User: The target is holo-[acyl-carrier-protein] synthase from unclassified Pelagibacteraceae.

Target sequence: MIIGHGIDLLEIKRVSDIYQKFNDTFVYKYFALDKIDKITPKILSNNFAIKEAFSKSLGLGFRAPCFPKDISVQRDKMGKPEIFPKNELNEYMKEKFGNFLIHVSLSDTKKYSIASVIIEKT

Starting nanobody, numbered sequentially along the chain: QVQLQESGGGLVQAGGSLRLSCVASGRTSSLNRMVWFRQAPGKERKFVAAIRGERISYAESVKGRFTISRDNAKNTVHLQMNSLKPEDTAVYYCHSVDNKDYEAYWGKGTQVTVSS

In silico complex, binder last:
Amino acid sequence: MIIGHGIDLLEIKRVSDIYQKFNDTFVYKYFALDKIDKITPKILSNNFAIKEAFSKSLGLGFRAPCFPKDISVQRDKMGKPEIFPKNELNEYMKEKFGNFLIHVSLSDTKKYSIASVIIEKT
Amino acid sequence: QVQLQESGGGLVQAGGSLRLSCVASGRTSSLNRMVWFRQAPGKERKFVAAIRGERISYAESVKGRFTISRDNAKNTVHLQMNSLKPEDTAVYYCHSVDNKDYEAYWGKGTQVTVSS
């Protein structure tokens, strides 16, 4: 059973502008930069588009308990993105939905990143 | 291509002071930010302070007690830590991002222990 679906289209230049222009307390928290090994404008945009799409799939946006820092984005051996909710977000989802799977798809161009997230109850 | 090495950690009584240093070596001309993080046992790594040109940022928990500064001639960043508290106990990591290859670099960390 599909619990939710979210999509986000993101302009890479806008993400790059935030990364360059905002103070570092905000930038490190907003992008979770300590969790990223290679910090390119494209990688930042791709990861953030995934987080935005995920937050939309829950119907919450970036409101408690769905904060960017608690949305872990990782890659498998083939480079496919995966989402692992953490902390209070994970507890919220387990309490509300029980067992679930999170499906992520990502595409990008030179200028844009787009992510789709589907959450399925199992 | 870039190596970061912290020093100046140690054991200190509450209310005391320590000065941490982070020396960058290798291809350092394209480093964007110099950042301090800390990690307490069993906790996630947390932002402490950053310096980027003239712009300085602090975590709220350290404002007024810690001062970040930079010596560009020596490729060194300092963290002066005053009025230390037991909750400041952590491994302190130096971190930077190279703006040419976008690689993130981390030092090995230096232990700071604040006893009550």

Model: Every structure and binding effect described here is computed, not measured.

User: What happens if the nanobody takes Asn32Glu, Arg55Lys and Tyr58Phe?

Model: Asn32 in CDR1 grazes the target's Gln20. In CDR2, Arg55 hydrogen-bonds to the target backbone at Gln20, Lys21 and Phe22, and Tyr58's backbone bonds to Thr25. Computed binding goes down sharply, and no reliable pose emerges. Lysine may be unable to span those backbone groups as arginine does, though any of the swaps could be responsible.

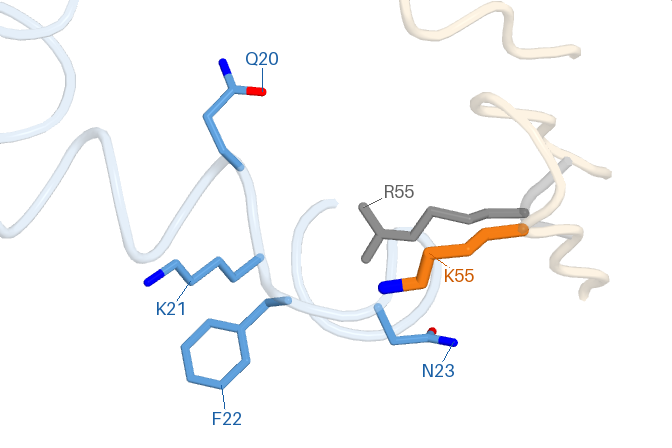
Arg55Lys, with the old side chain gray, the new one orange and target Gln20, Lys21, Phe22 and Asn23 blue. The close-ups each come from a single predicted structure, whose polar contacts are dashed; the text goes by what most predictions agree on, which may be fewer bonds.

User: What about Val97Glu, Tyr102Gln and Ala104Phe in CDR3?

Model: Val97 rests on the target's Ile39. Tyr102 pairs backbones with Ile39 and lies against it, Thr40 and Pro41, while Ala104 touches Asp37 and pairs backbones with it. The mutant is predicted to be very harmful, leaving its placement uncertain. A charge beside hydrophobic Ile39, or a bulky ring beside Asp37, could be the cause.

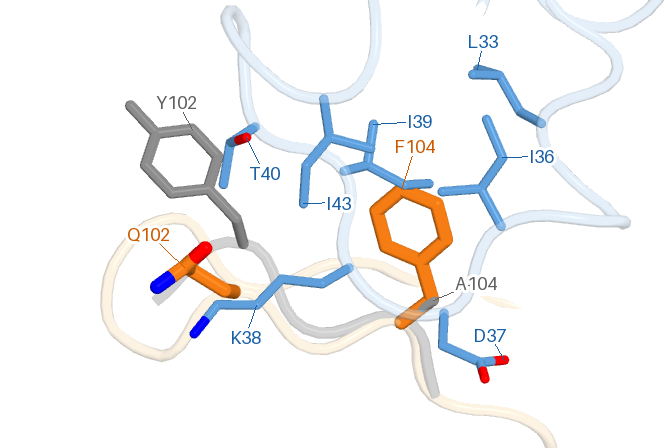
Tyr102Gln and Ala104Phe overlaid on the working design's pose, near target Asp37, Lys38, Ile39 and Thr40.

User: And Val35Asp, Ser57Ile and Glu103Gly?

Model: Val35 in CDR1 sits against the target's Tyr28, Ser57 in CDR2 hydrogen-bonds to Asp24's backbone, and Glu103 in CDR3 forms a salt bridge with Lys38. The modelled interface deteriorates badly, with no dependable pose. The swaps put a charge by an aromatic ring and remove both a hydroxyl and an ion pair, all plausible costs.

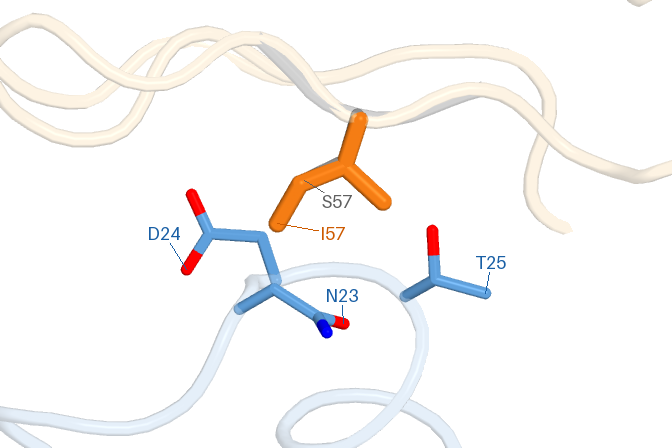
Ser57Ile overlaid near target Asn23, Asp24 and Thr25.

User: How does a mutant with Ser30Gly, Val97Ile and Asn99Asp fare?

Model: Ser30 in CDR1 and Asn99 in CDR3 have no lasting target contact, and Val97 touches the target's Ile39. This is predicted to strengthen binding, and it becomes the working design. Ile97 reaches target Leu33 as well as Ile39, while Gly30 and Asp99 make no steady contact. The nanobody's Asp101 gains a backbone hydrogen bond to target Lys38, and Ser57 stops packing against target Asp24. Extra hydrophobic contact may contribute, but no swap is isolated.

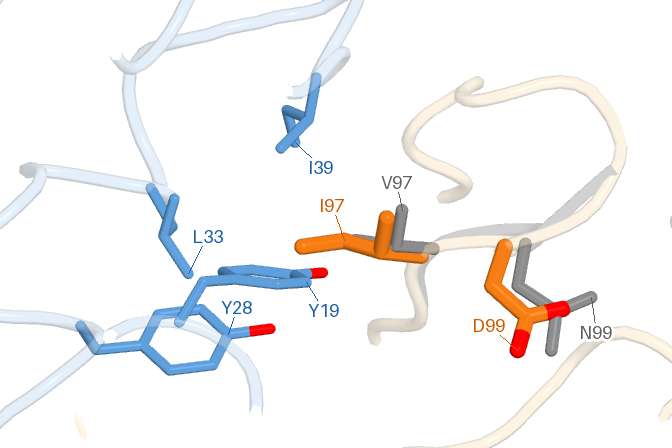
Val97Ile and Asn99Asp with target Tyr19, Tyr28, Leu33 and Ile39.

User: From there, what do Val35Ile, Arg55Lys and Tyr102Leu do?

Model: Val35 meets the target's Tyr28, Arg55 bonds to the backbone of Gln20 and Lys21, and Tyr102 lies along Lys38 to Pro41. These swaps are expected to hurt greatly, and the model cannot place the nanobody confidently. Crowding at Tyr28 or lost arginine bonds might explain it.

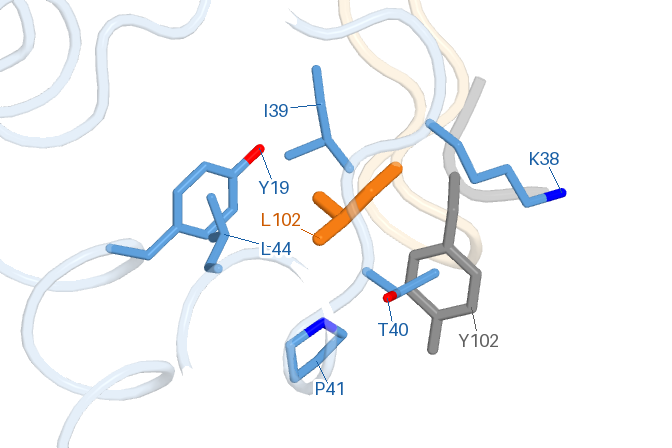
Tyr102Leu overlaid near target Lys38, Ile39, Thr40 and Pro41.

User: What about Arg52Lys alone?

Model: Arg52 in CDR2 hydrogen-bonds to the target backbone at Gln20 and Phe22 and forms a salt bridge with Asp24. The swap is predicted to weaken binding severely, leaving no trustworthy pose. Since the charge is preserved, the site probably needs arginine's reach and its flat guanidinium group, which can bond in several directions at once.

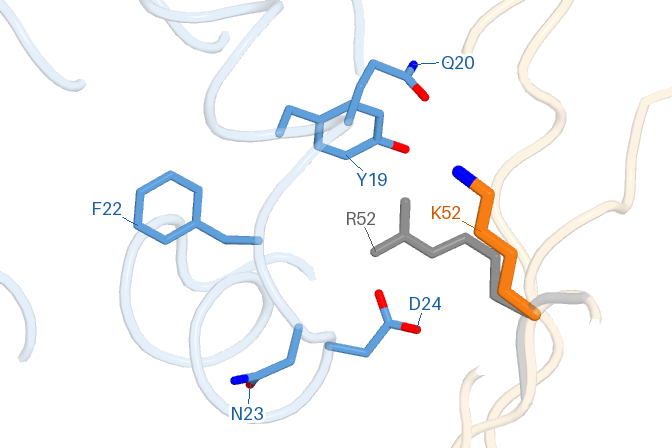
Arg52Lys overlaid near target Gln20, Phe22 and Asp24.

User: And Val35Asn, Ala50Tyr and Arg55Gly?

Model: Val35 touches the target's Tyr28, Ala50 in CDR2 sits against Asp24, and Arg55 holds the Gln20 and Lys21 backbone. Computed binding drops steeply, and the pose is unresolved. Tyrosine may not fit where alanine does, glycine cannot replace arginine's bonds, and asparagine is a polar partner for a ring.

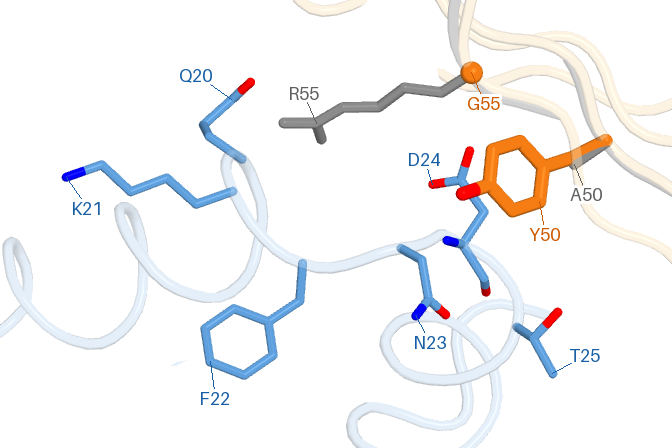
Arg55Gly and Ala50Tyr overlaid near target Gln20, Lys21 and Asp24.

User: What comes of Arg33Tyr, Arg55Tyr and Asp101Ser?

Model: Arg33 in CDR1 hydrogen-bonds to the target's Tyr19, including its backbone, and forms a salt bridge with Asp24. Arg55 bonds to Gln20 and Lys21, and Asp101's backbone to Lys38. The mutant is predicted to be highly harmful, with no clear pose. Losing both arginines likely strips away much of the polar network around that target segment.

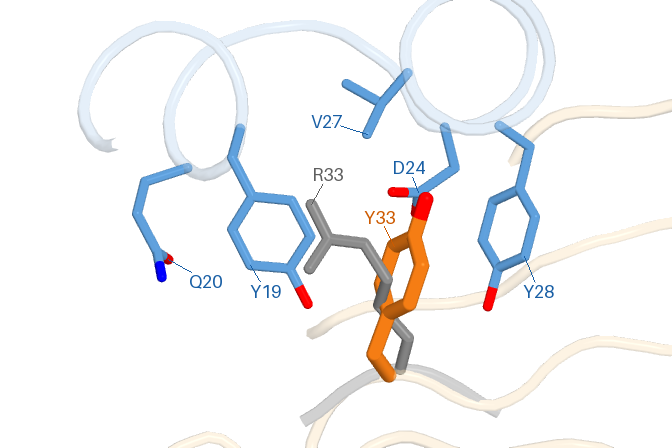
Arg33Tyr overlaid near target Tyr19, Asp24 and Tyr28.

User: How about Arg52Asn, Ser57Tyr and Asp101Trp?

Model: Arg52 engages the target's Gln20, Phe22 and Asp24, Ser57 brushes Asn23 to Thr25, and Asp101 has its backbone bond to Lys38. The modelled interface deteriorates greatly, and no placement is convincing. Short, neutral asparagine cannot keep Arg52's salt bridge, which may be enough, though the new rings could also crowd the site.

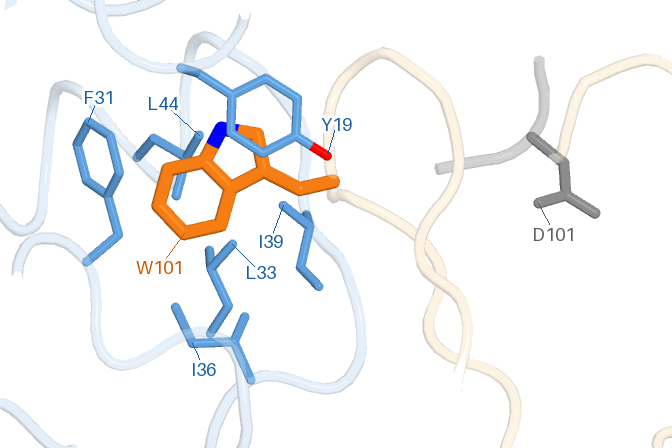
Asp101Trp overlaid near target Tyr19, Leu33, Ile36 and Ile39.

User: What does Val35Met do by itself?

Model: Val35's only target partner is Tyr28. Methionine is expected to hurt a great deal, and the pose becomes unreliable. Both side chains are hydrophobic, so the likely problem is shape, with a long, flexible chain replacing a compact one.

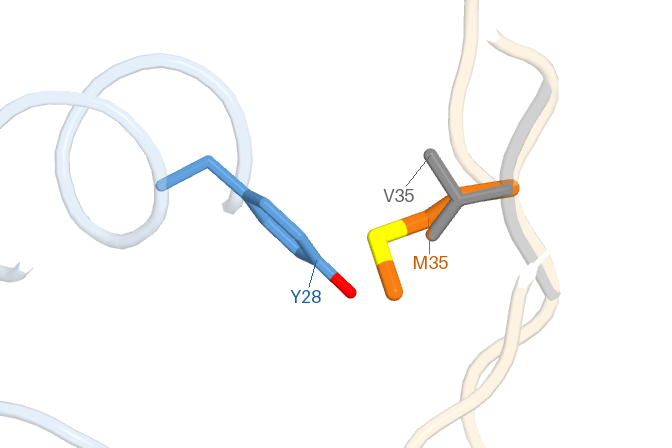
Val35Met overlaid beside target Tyr28.

User: And Arg55Tyr, Ile97Arg and Glu103Gly?

Model: Arg55 bonds to the target's Gln20 and Lys21, Ile97 nestles against Leu33 and Ile39, and Glu103 pairs with Lys38. Computed binding goes far down, without a credible pose. Arginine probably suits that hydrophobic patch poorly, but polar contacts are removed at the same time.

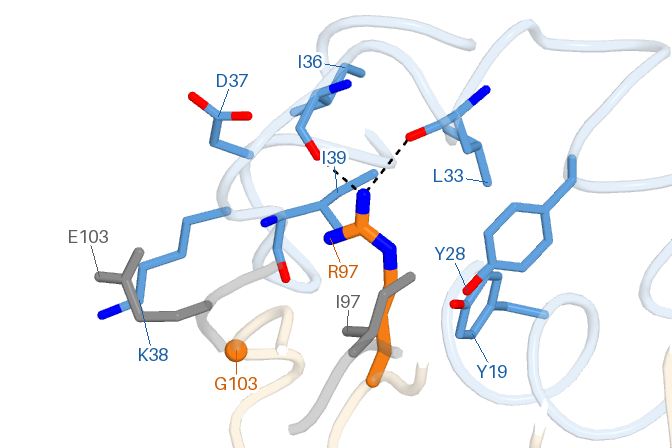
Ile97Arg and Glu103Gly with target Leu33, Lys38 and Ile39.

User: What about Asn32Gln, His95Leu and Glu103Gln?

Model: Asn32 has no steady partner now. His95 in CDR3 hydrogen-bonds to and lies against the target's Tyr28, and Glu103 pairs with Lys38. The set is predicted to weaken binding greatly, leaving the pose in doubt. Leucine cannot make histidine's hydrogen bond and glutamine lacks glutamate's charge, so either loss could matter.

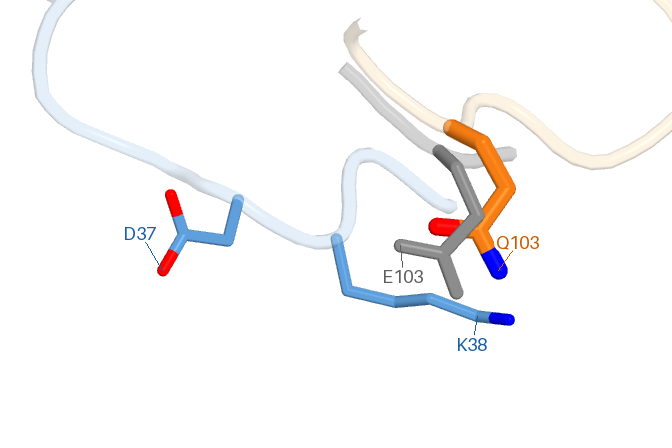
Glu103Gln overlaid near target Asp37 and Lys38.

User: And Tyr102Gly alone?

Model: Tyr102 lies along the target's Lys38, Ile39, Thr40 and Pro41 and pairs backbones with Ile39. The modelled interface improves, so this mutant becomes the working design. Gly102 keeps only the backbone hydrogen bond, and the contacts alone do not explain the gain. Perhaps glycine lets the loop settle with less strain, which glutamine and leucine would not offer.

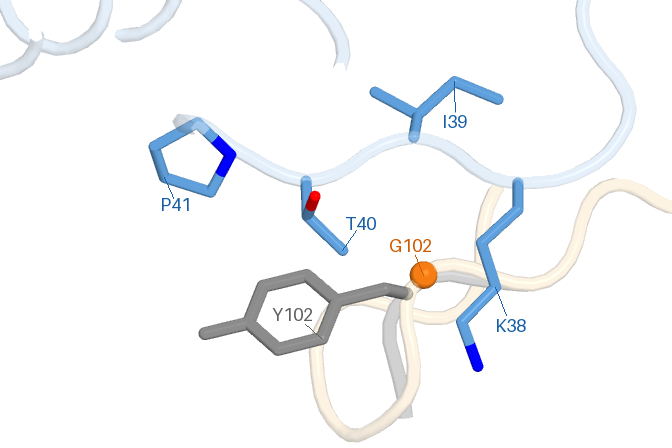
Tyr102Gly with target Lys38, Ile39, Thr40 and Pro41.

User: What follows from Tyr58Trp, Asp99Pro and Asp101Tyr?

Model: Tyr58 now only skims the target's Thr25, Asp99 grazes Tyr19, and Asp101's backbone bonds to Lys38. The combination is predicted to be very harmful, and no firm pose is found. Such light contacts explain little, though proline might distort CDR3.

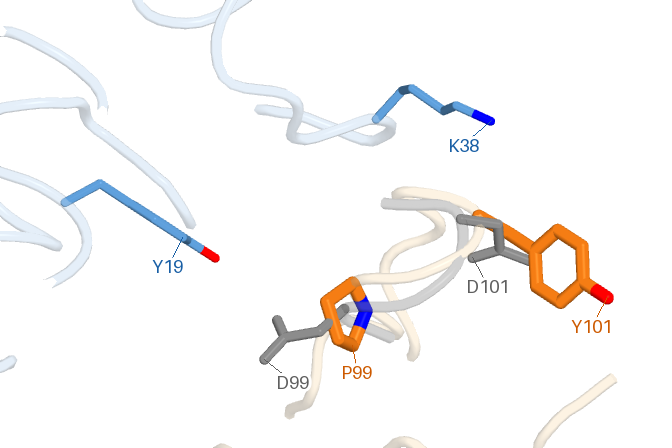
Asp99Pro and Asp101Tyr overlaid near target Tyr19 and Lys38.

User: What if Tyr58Trp comes with Ile97Val and Ala104Val?

Model: Tyr58 skims the target's Thr25, Ile97 now touches only Ile39, and Ala104 contacts Asp37 and pairs backbones with it. Computed binding goes up, and all three swaps enter the working design. Trp58's backbone bonds to target Thr25, Val97 keeps Ile39, and Val104 packs against Asp37, Lys38 and Ile39 without the backbone pairing. The nanobody's Ser57 again packs against target Asp24, while Asp101 loses its bond to Lys38. Valine may fill the space at 104 better, though the credit cannot be divided. Trp58 is evidently tolerated, which points to the CDR3 swaps in the previous mutant.

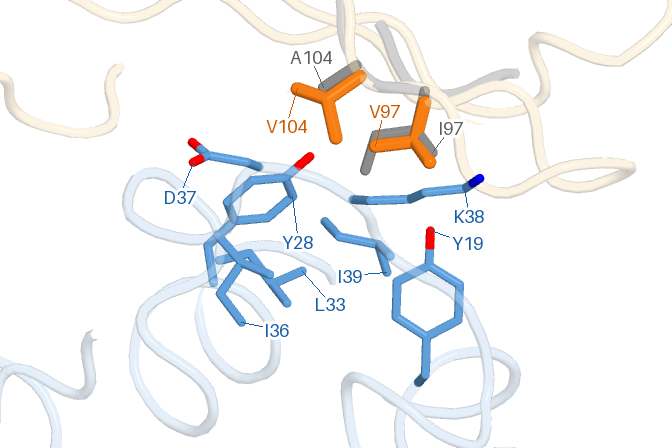
Ala104Val and Ile97Val with target Asp37, Lys38 and Ile39.

User: How does Val35Phe fare?

Model: Val35 still sits against the target's Tyr28. The swap is expected to hurt badly, with no secure pose. Although aromatic rings can stack, this result and methionine's suggest too little room for a larger side chain.

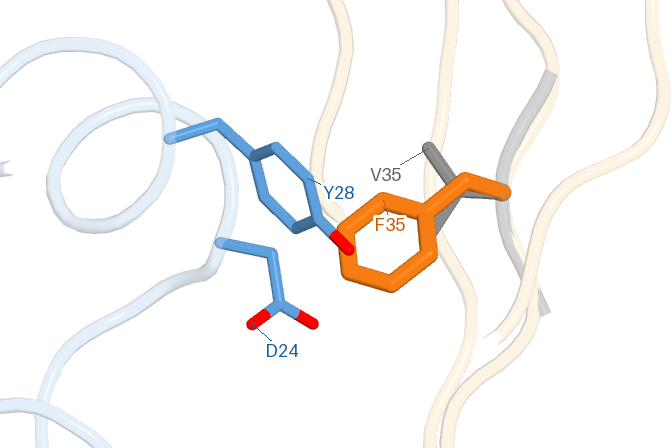
Val35Phe overlaid near target Asp24 and Tyr28.

User: And Arg33Lys?

Model: Arg33 hydrogen-bonds to the target's Tyr19, forms a salt bridge with Asp24, and lies against both and Tyr28. Lysine is predicted to weaken binding drastically, and the placement is uncertain. As at position 52, charge alone seems insufficient, probably because one amine cannot serve Tyr19 and Asp24 together.

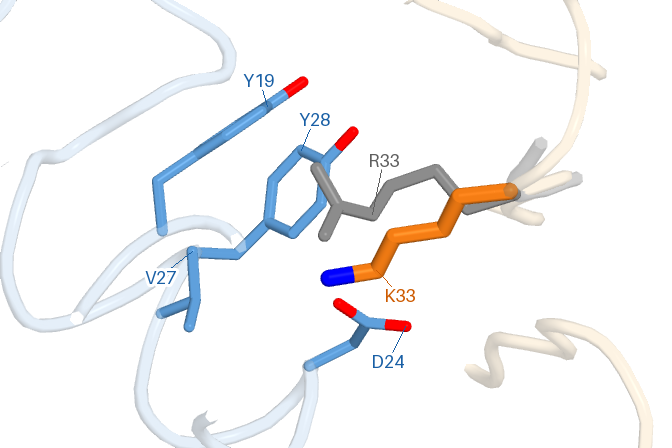
Arg33Lys overlaid near target Tyr19, Asp24 and Tyr28.

User: What about Arg33Leu, Ser57Gly and Asp101His?

Model: Arg33 links the target's Tyr19, Asp24 and Tyr28, Ser57 bonds to Asp24's backbone, and Asp101 lightly touches Lys38 and Thr40. The modelled interface deteriorates severely, yielding no reliable pose. Leucine offers neither charge nor side-chain hydrogen bonds, a likely cause, although the other swaps may contribute.

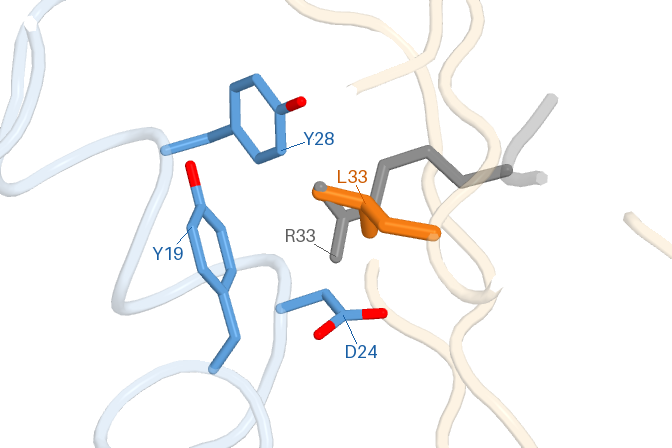
Arg33Leu with target Tyr19, Asp24 and Tyr28.

User: Which design is best overall, and what does this target want?

Model: The best carries Ser30Gly, Tyr58Trp, Asn99Asp, Tyr102Gly and Ala104Val. It is predicted to bind far better than the start, with a confidently modelled interface.

Final sequence: QVQLQESGGGLVQAGGSLRLSCVASGRTSGLNRMVWFRQAPGKERKFVAAIRGERISWAESVKGRFTISRDNAKNTVHLQMNSLKPEDTAVYYCHSVDDKDGEVYWGKGTQVTVSS

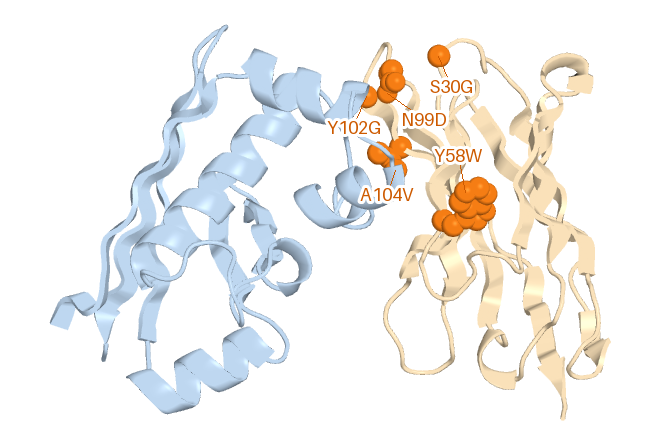
The final complex, with the target pale blue, the nanobody pale orange and side chains that differ from the start as orange spheres.

The predictions favor arginine at nanobody positions 33 and 52, where it pairs with target Asp24 and bonds to the nearby backbone. Arg55, Ala50 and Ser57 meet the same segment and look worth keeping, though none is changed alone.

Around target Tyr28, they favor compact Val35 alongside His95 and the framework's Phe37 and Phe47. The framework also reaches target Asp34 through Arg45 and Trp106, and target Lys35 through Glu44.

Along the target's Asp37 to Ile39 loop, they favor modest hydrophobic side chains at nanobody positions 97 and 104, glycine at 102 for backbone pairing, and Glu103 facing target Lys38. In the final model, the nanobody's Asp99 also bonds to target Tyr19, and Trp58's backbone to target Thr25.

The clearest things to avoid are lysine at 33 or 52 and larger side chains at 35. Charge at 97 and loss of the acid at 103 also look unfavorable, though that evidence comes only from combined swaps.